# Varying a minibinder against a bacterial sigma factor

Our target is a bacterial RNA polymerase sigma factor.

Target sequence: MSQGHHSSSNEDQATVARQAEFLELLAPVYPKALAYAQAISGSLIDGEDLTSDAVLKAYSRFHQLRSRDKFREWFFSILLNGFRNQRNRDRLRRISLVAEPAGAYSFWEATKLVSNDPAELGYQLTLTRELLGRLNPRERETLLLLGPGDLSPDEVAAIHRISSRAVIQCAYRARKKLAAMVPEGALPFSHGTVVQETTNE

Starting minibinder, 76 residues: MDRKEIFISAYKAIATAKDIMKDAGKSFNPDKIEKLISALEKTDDEEEYRELIRELTRIMALNILLKWIIGLFAGR

Here is the predicted structure of the unmutated complex.
Amino acid sequence: MSQGHHSSSNEDQATVARQAEFLELLAPVYPKALAYAQAISGSLIDGEDLTSDAVLKAYSRFHQLRSRDKFREWFFSILLNGFRNQRNRDRLRRISLVAEPAGAYSFWEATKLVSNDPAELGYQLTLTRELLGRLNPRERETLLLLGPGDLSPDEVAAIHRISSRAVIQCAYRARKKLAAMVPEGALPFSHGTVVQETTNE
Amino acid sequence: MDRKEIFISAYKAIATAKDIMKDAGKSFNPDKIEKLISALEKTDDEEEYRELIRELTRIMALNILLKWIIGLFAGR
Repeated sequence: MSQGHHSSSNEDQATVARQAEFLELLAPVYPKALAYAQAISGSLIDGEDLTSDAVLKAYSRFHQLRSRDKFREWFFSILLNGFRNQRNRDRLRRISLVAEPAGAYSFWEATKLVSNDPAELGYQLTLTRELLGRLNPRERETLLLLGPGDLSPDEVAAIHRISSRAVIQCAYRARKKLAAMVPEGALPFSHGTVVQETTNE
Repeated sequence: MDRKEIFISAYKAIATAKDIMKDAGKSFNPDKIEKLISALEKTDDEEEYRELIRELTRIMALNILLKWIIGLFAGR
């Protein structure tokens, strides 16, 4: 037992150690999970809420994780289940998803923090969200888990309970669908002769 | 989460975003990010600290998404 201040105990030290281990595992994953949550929900606010709820659930269940090298797919499984449950509740309650009250962050406000050209960045994000919306749910989930989520095909396969080859094929189909849907004049995406506008300056 | 760990994660994400934006040529302003990090290092107010961390984390997530969008259609 480590000697310290008056309040130290074995249970307190074990709790602090478990919390620290959880945060060490979470820290490199969290920005990727938030990026995924924002993309799959189409909303910065909903993505933050979804991610925060997933962190709370994951911490309460952290003692069930048997292997730390499984943390990424385990956490994203919790996050994805939270998203699916929230969409089911929204459909059943018929809640308006349009209302963003005062104090809510939008993609437009976030672009002002990171860009000297917020209108162009906002356009690219809006276009990407619209195109992702035309994919079926499995294609969209798979593409976003592999992309912003930065999961391997094996990790995504574990989440979806399918083979890694099926994950790779699903992602290939999703990317082909997106490429076919990009308008010829939409220039932010490379599609032949318009690459020059995305480089220099 | 420890304050230093948050800084380390933020710096790694910001460095990655600078590289992406330099290649893309237009979308990222590193001065705004550096001002945010400087404010984070100076604040002793817990509420301000939490708000600064939220803003930084949103920027990190947005940069990850932008890197992915650029790469998705740029042939890589």

Every structure and outcome you will meet here is computed, not measured in an assay.

## 1. K32I

We begin in the binder's second helix, where K32 rests against target L113. The likely effect of K32I is that binding gets neither stronger nor weaker. The pose shifts, but isoleucine still meets L113, suggesting that the hydrocarbon part of lysine is enough for this contact. We keep the starting design.

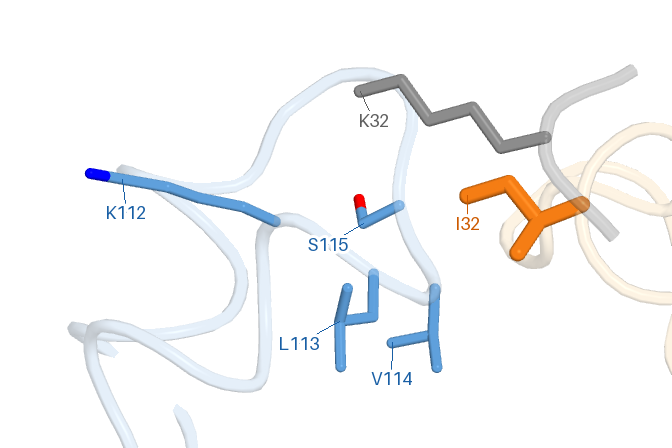
K32I near target K112, L113, V114 and S115, with the old side chain gray, the new one orange and target residues blue. Each close-up shows one of several predicted models, with close polar atoms joined by dashes; some don't hold up in repeat predictions, and the text doesn't count them.

## 2. K26P

Binder K26 lies in a loop and has no lasting contact with the target. One would expect the K26P mutant to bind about as tightly as the best design so far. Proline grazes target V194 in a shifted pose, and the loop apparently tolerates its rigid ring. We leave it aside.

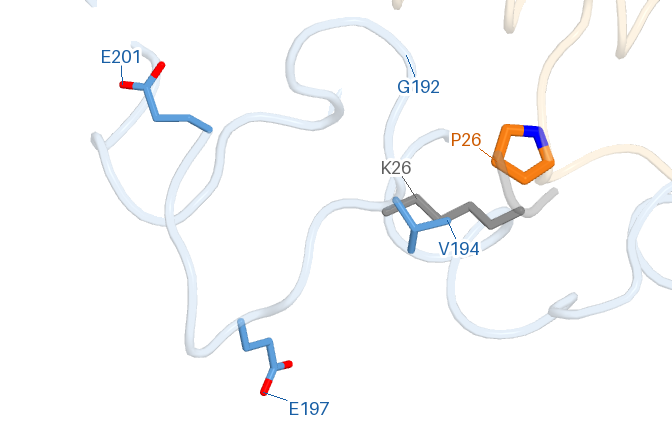
K26P with target G192, V194, E197 and E201.

## 3. N63S

In the binder's third helix, N63 just brushes target V114. Relative to the best design so far, N63S leaves the predicted interaction about as strong. The shorter serine loses that touch, and binder L66 lets go of target L125. Neither contact seems decisive here, and N63 stays.

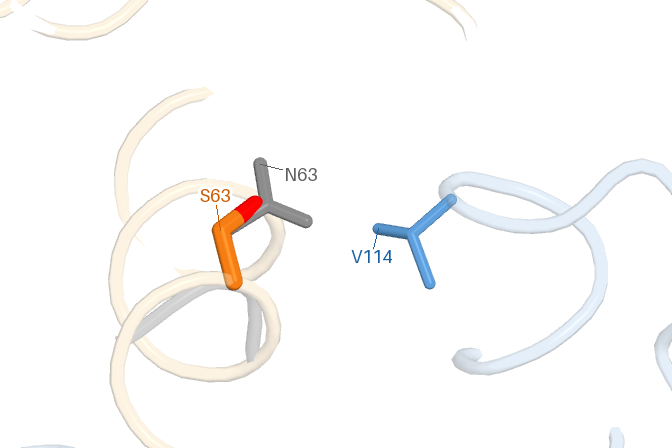
N63S beside target V114.

## 4. F28V

Let's talk about F28V, which shrinks a binder loop residue lying against target V114. It hardly changes predicted binding. Valine only skims V114, but the pose moves and binder L65 picks up target A35, perhaps making up the difference. We keep phenylalanine.

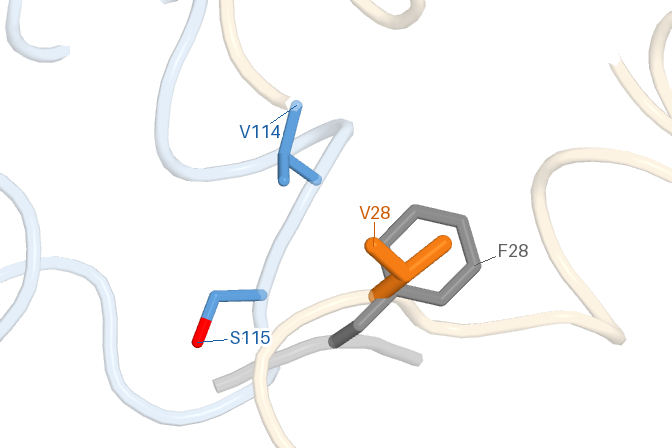
F28V with target V114 and S115.

## 5. F73L

Near the end of the third helix, binder F73 leans on target V182. Swapped into the best design so far, F73L does not appreciably alter computed binding. In an adjusted pose, leucine reaches both V182 and target L187, so a hydrophobic side chain seems to serve without being aromatic. F73 stays.

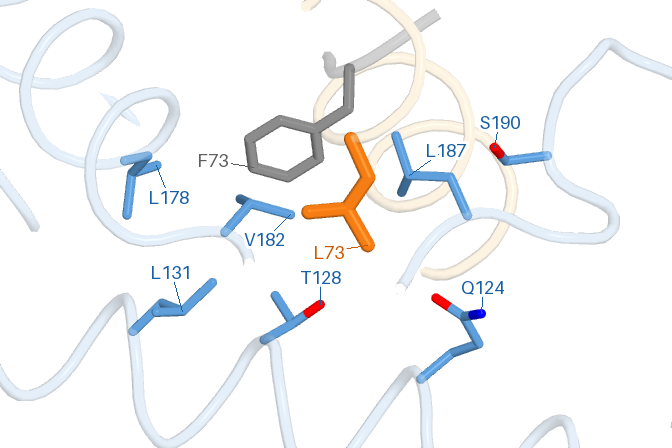
F73L among target T128, L131, L178, V182 and L187.

## 6. K26R+A61L

Now we pair two replacements: binder K26 has no regular partner, while A61, in the third helix, nestles against target L34 and A35. The likely effect of K26R+A61L is that binding gets much weaker. No reliable binding arrangement emerges. Since position 26 tolerates proline, I suspect leucine crowds a space sized for alanine, though the pair cannot prove it. We take neither.

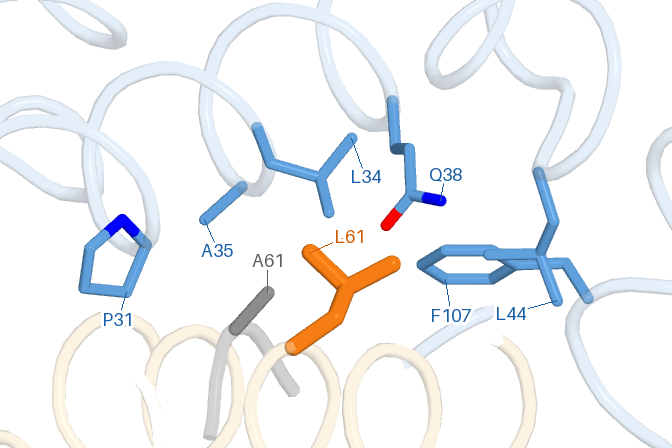
A61L with target P31, L34, A35 and Q38.

## 7. I69H

Binder I69, also in the third helix, sits against target T128. One would expect the I69H mutant to bind far more weakly than the best design so far. Its position on the target becomes uncertain. A flat, polar ring is probably a poor substitute for a branched hydrocarbon here, so we retain isoleucine.

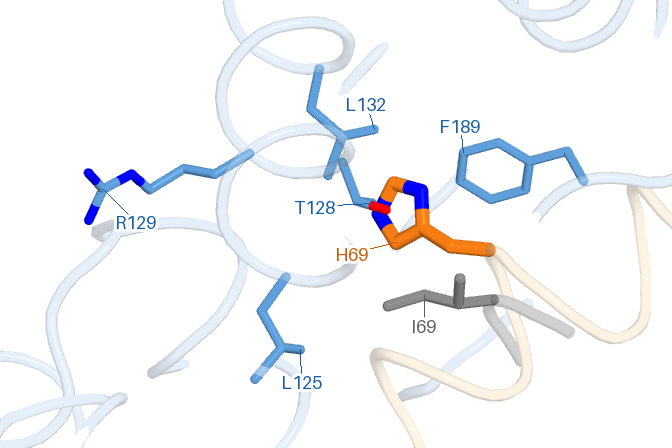
I69H, laid onto the earlier pose, with target L125, T128, R129 and L132.

## 8. L72I

One turn along, binder L72 contacts target R175. Relative to the best design so far, L72I makes the modelled interaction neither stronger nor weaker. The pose shifts: isoleucine meets target L143 and L178, and binder R3 reaches target L56. This looks like an even exchange of contacts, and L72 stays.

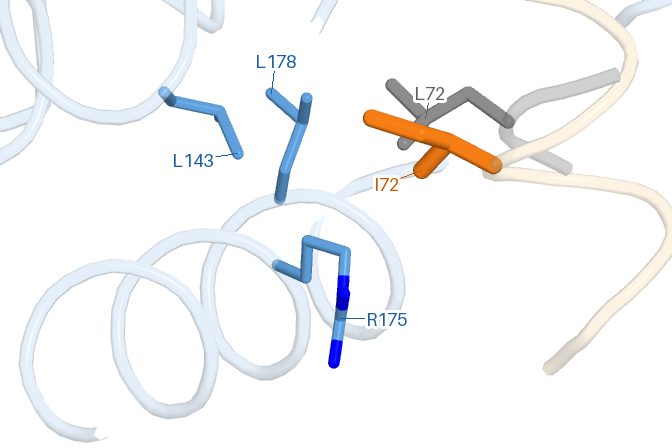
L72I with target L143, R175 and L178.

## 9. T57L+F73H

Let's talk about T57L+F73H, both in the binder's third helix, where T57 touches target Y30 and F73 touches target V182. The pair badly hurts predicted binding. We have no trustworthy pose to inspect. Leucine might be too bulky at 57, or histidine too polar at 73, where leucine is tolerated. We cannot separate the two, and both are dropped.

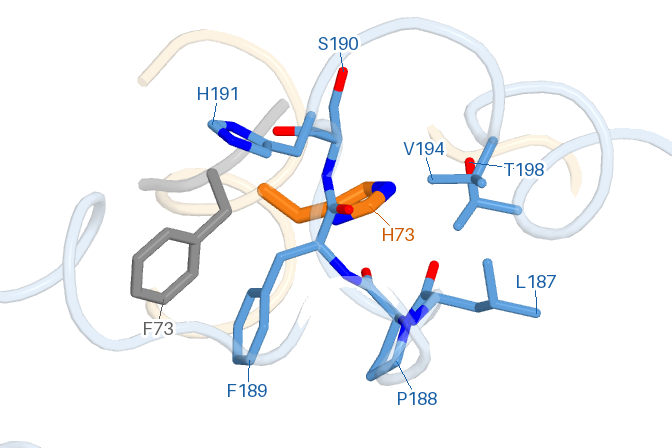
F73H, laid onto the earlier pose, with target L187, P188, F189 and S190.

## 10. W68M

Binder W68 spreads from the third helix across target L143, L144, G147 and P148. Swapped into the best design so far, W68M severely impairs computed binding. The mutant finds no convincing placement. Methionine is hydrophobic too, so what goes missing is probably the broad, rigid surface of the ring. We keep tryptophan.

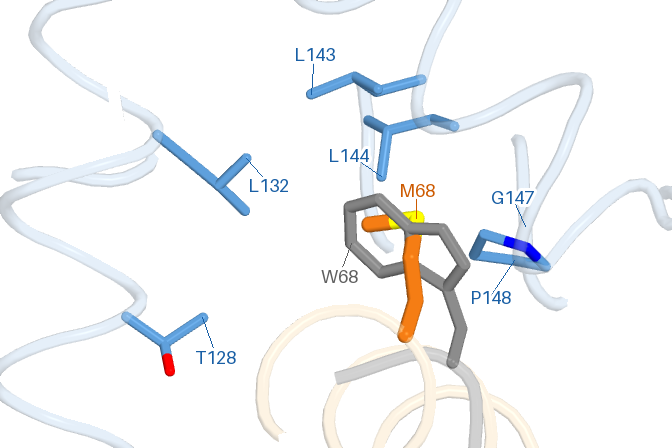
W68M with target L143, L144, G147 and P148.

## 11. M1I

At the binder's very tip, M1 lightly touches target L23. The likely effect of M1I is that binding stays about the same. With a shift in pose, isoleucine brushes target Q19 instead. One glancing contact at a chain end replaces another, which presumably matters little, and M1 stays.

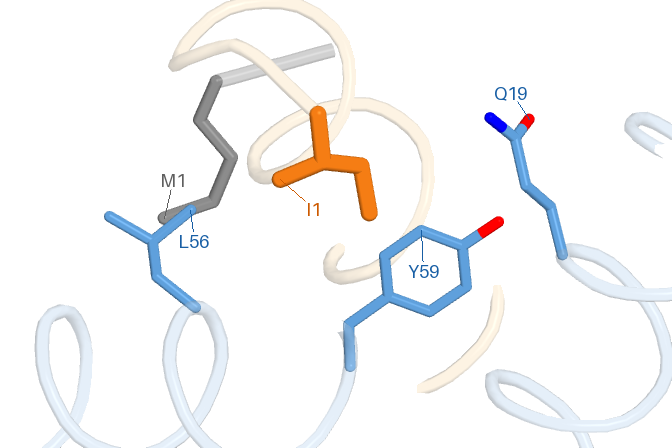
M1I, with the old binder laid onto the new pose, near target Q19, L56 and Y59.

## 12. A61R+L66I

Back in the third helix, binder A61 faces target L34 and A35, and binder L66 lies against target L121 and L125. One would expect the A61R+L66I mutant to bind much more weakly than the best design so far. No dependable pose results. Arginine may be too large for alanine's place, while isoleucine, branching close to the backbone, may fit differently from leucine. Either could be responsible, and we adopt neither.

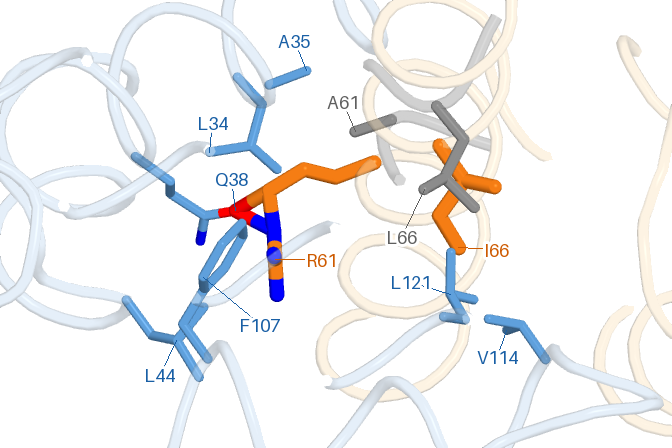
A61R+L66I with target L34, A35, Q38, V114 and L121.

## 13. L66I+F73E

Here both binder residues have hydrophobic partners: target L121 and L125 for L66, and target V182 for F73. Relative to the best design so far, L66I+F73E makes the predicted interaction far weaker. The placement is again unresolved. A charge against a greasy surface could be costly, but L66I also appears in the previous mutant, so we cannot single out glutamate. Both are discarded.

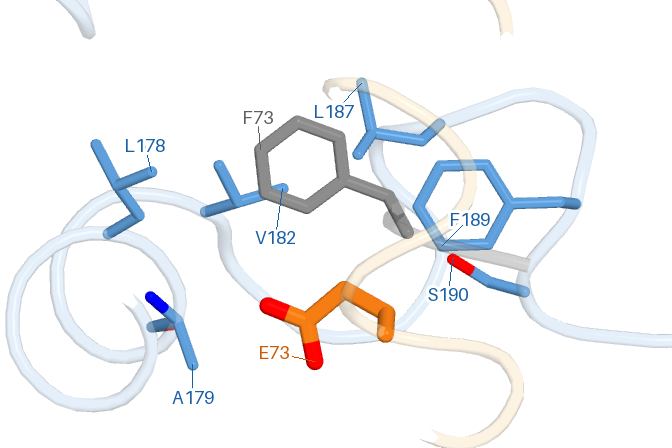
F73E with target L178, V182, L187 and F189.

## 14. A61P

Let's talk about A61P, which changes only the binder alanine against target L34 and A35. It greatly hurts predicted binding. No credible pose remains. Proline lacks the backbone hydrogen a helix needs, and like leucine and arginine it is bulkier than alanine. All three mutants fit the idea that this spot needs a small, helix-friendly residue. A61 stays.

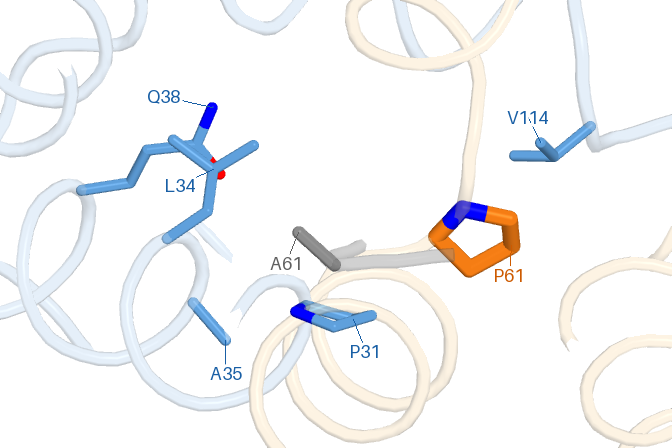
A61P, laid onto the earlier pose, with target P31, L34, A35 and Q38.

## 15. E5K

Binder E5, in the first helix, has no persistent target contact. Swapped into the best design so far, E5K boosts predicted binding. Lysine has no steady partner either, but the pose shifts: binder I6 and F7 now meet target L23, and binder I14 meets target P31. Reversing the charge may help this helix settle against the target, although the contacts do not show how. We carry E5K forward.

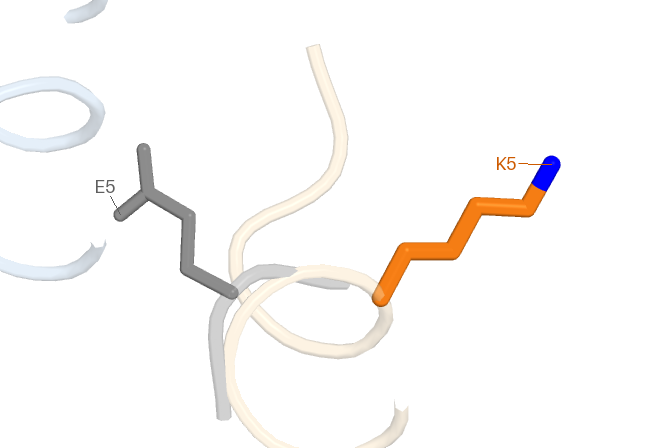
E5K, with the old binder laid onto the new pose and no target residue close enough to draw.

## 16. T16E+L62M

Binder T16, in the first helix, lacks a regular target partner, while L62, in the third, presses against target A110 and V114. With E5K in place, the likely effect of T16E+L62M is that binding gets much stronger.

Glutamate makes no lasting contact, and methionine only grazes target L44, F107 and A110. The gains appear elsewhere: binder I14 with target K32, binder L65 with target P148, and binder I69 with target L125. Flexible methionine may let the helix seat better, or glutamate may act indirectly, but neither is tested alone. We keep both.

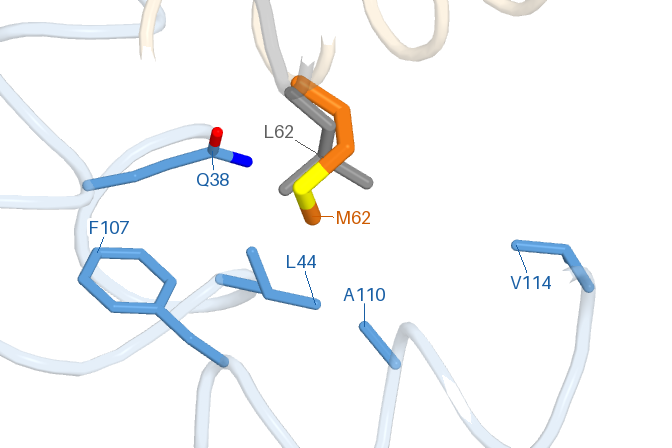
L62M with target Q38, L44, F107, A110 and V114.

## What this target wants from a binder

The best design overall is E5K+T16E+L62M, with a confidently modelled interface and far stronger predicted binding than the start.

Final sequence: MDRKKIFISAYKAIAEAKDIMKDAGKSFNPDKIEKLISALEKTDDEEEYRELIRELTRIMAMNILLKWIIGLFAGR

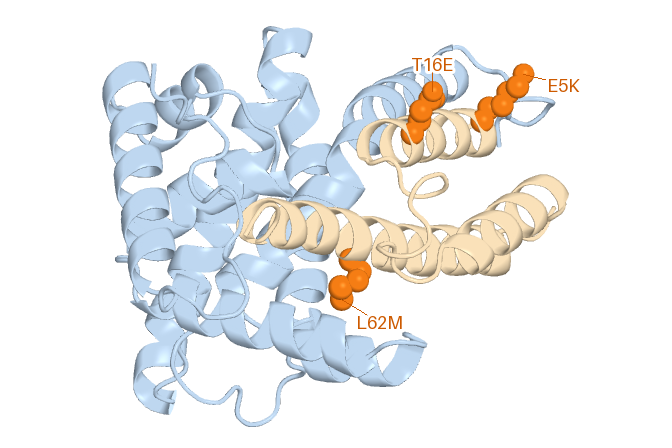
The final complex, with the target pale blue, the binder pale orange and side chains that differ from the start as orange spheres.

The predictions favor a largely hydrophobic face on the binder's third helix. Single replacements make the clearest case for a small, helix-friendly A61 against target L34 and A35, a broad aromatic W68 over target L143, L144, G147 and P148, and a nonpolar I69 against target Q124, L125 and T128. Binder I64, L65 and L66 extend this face, and binder R58 forms a salt bridge with target E48.

The binder's first helix adds a second, mostly nonpolar strip, with I6, F7, A10, Y11 and I14 covering the target from L23 to K32. At the binder's tail, F73 lies against target L131 and F189, and its backbone and that of A74 hydrogen-bond to target S190 and H191. Many of these residues are never varied, so their roles rest on the modelled structure.

The predictions argue against proline at binder position 61, histidine at 69 and methionine at 68. More tentatively, because the evidence comes from pairs, they disfavor bulk at 57 or 61, isoleucine at 66 and polar residues at 73. They tolerate the single replacements tried at 1, 26, 28, 32, 63 and 72, as well as leucine at 73. And they favor K5 together with the E16 and M62 pair, residues that touch the target little or not at all, yet arrive with better packing elsewhere.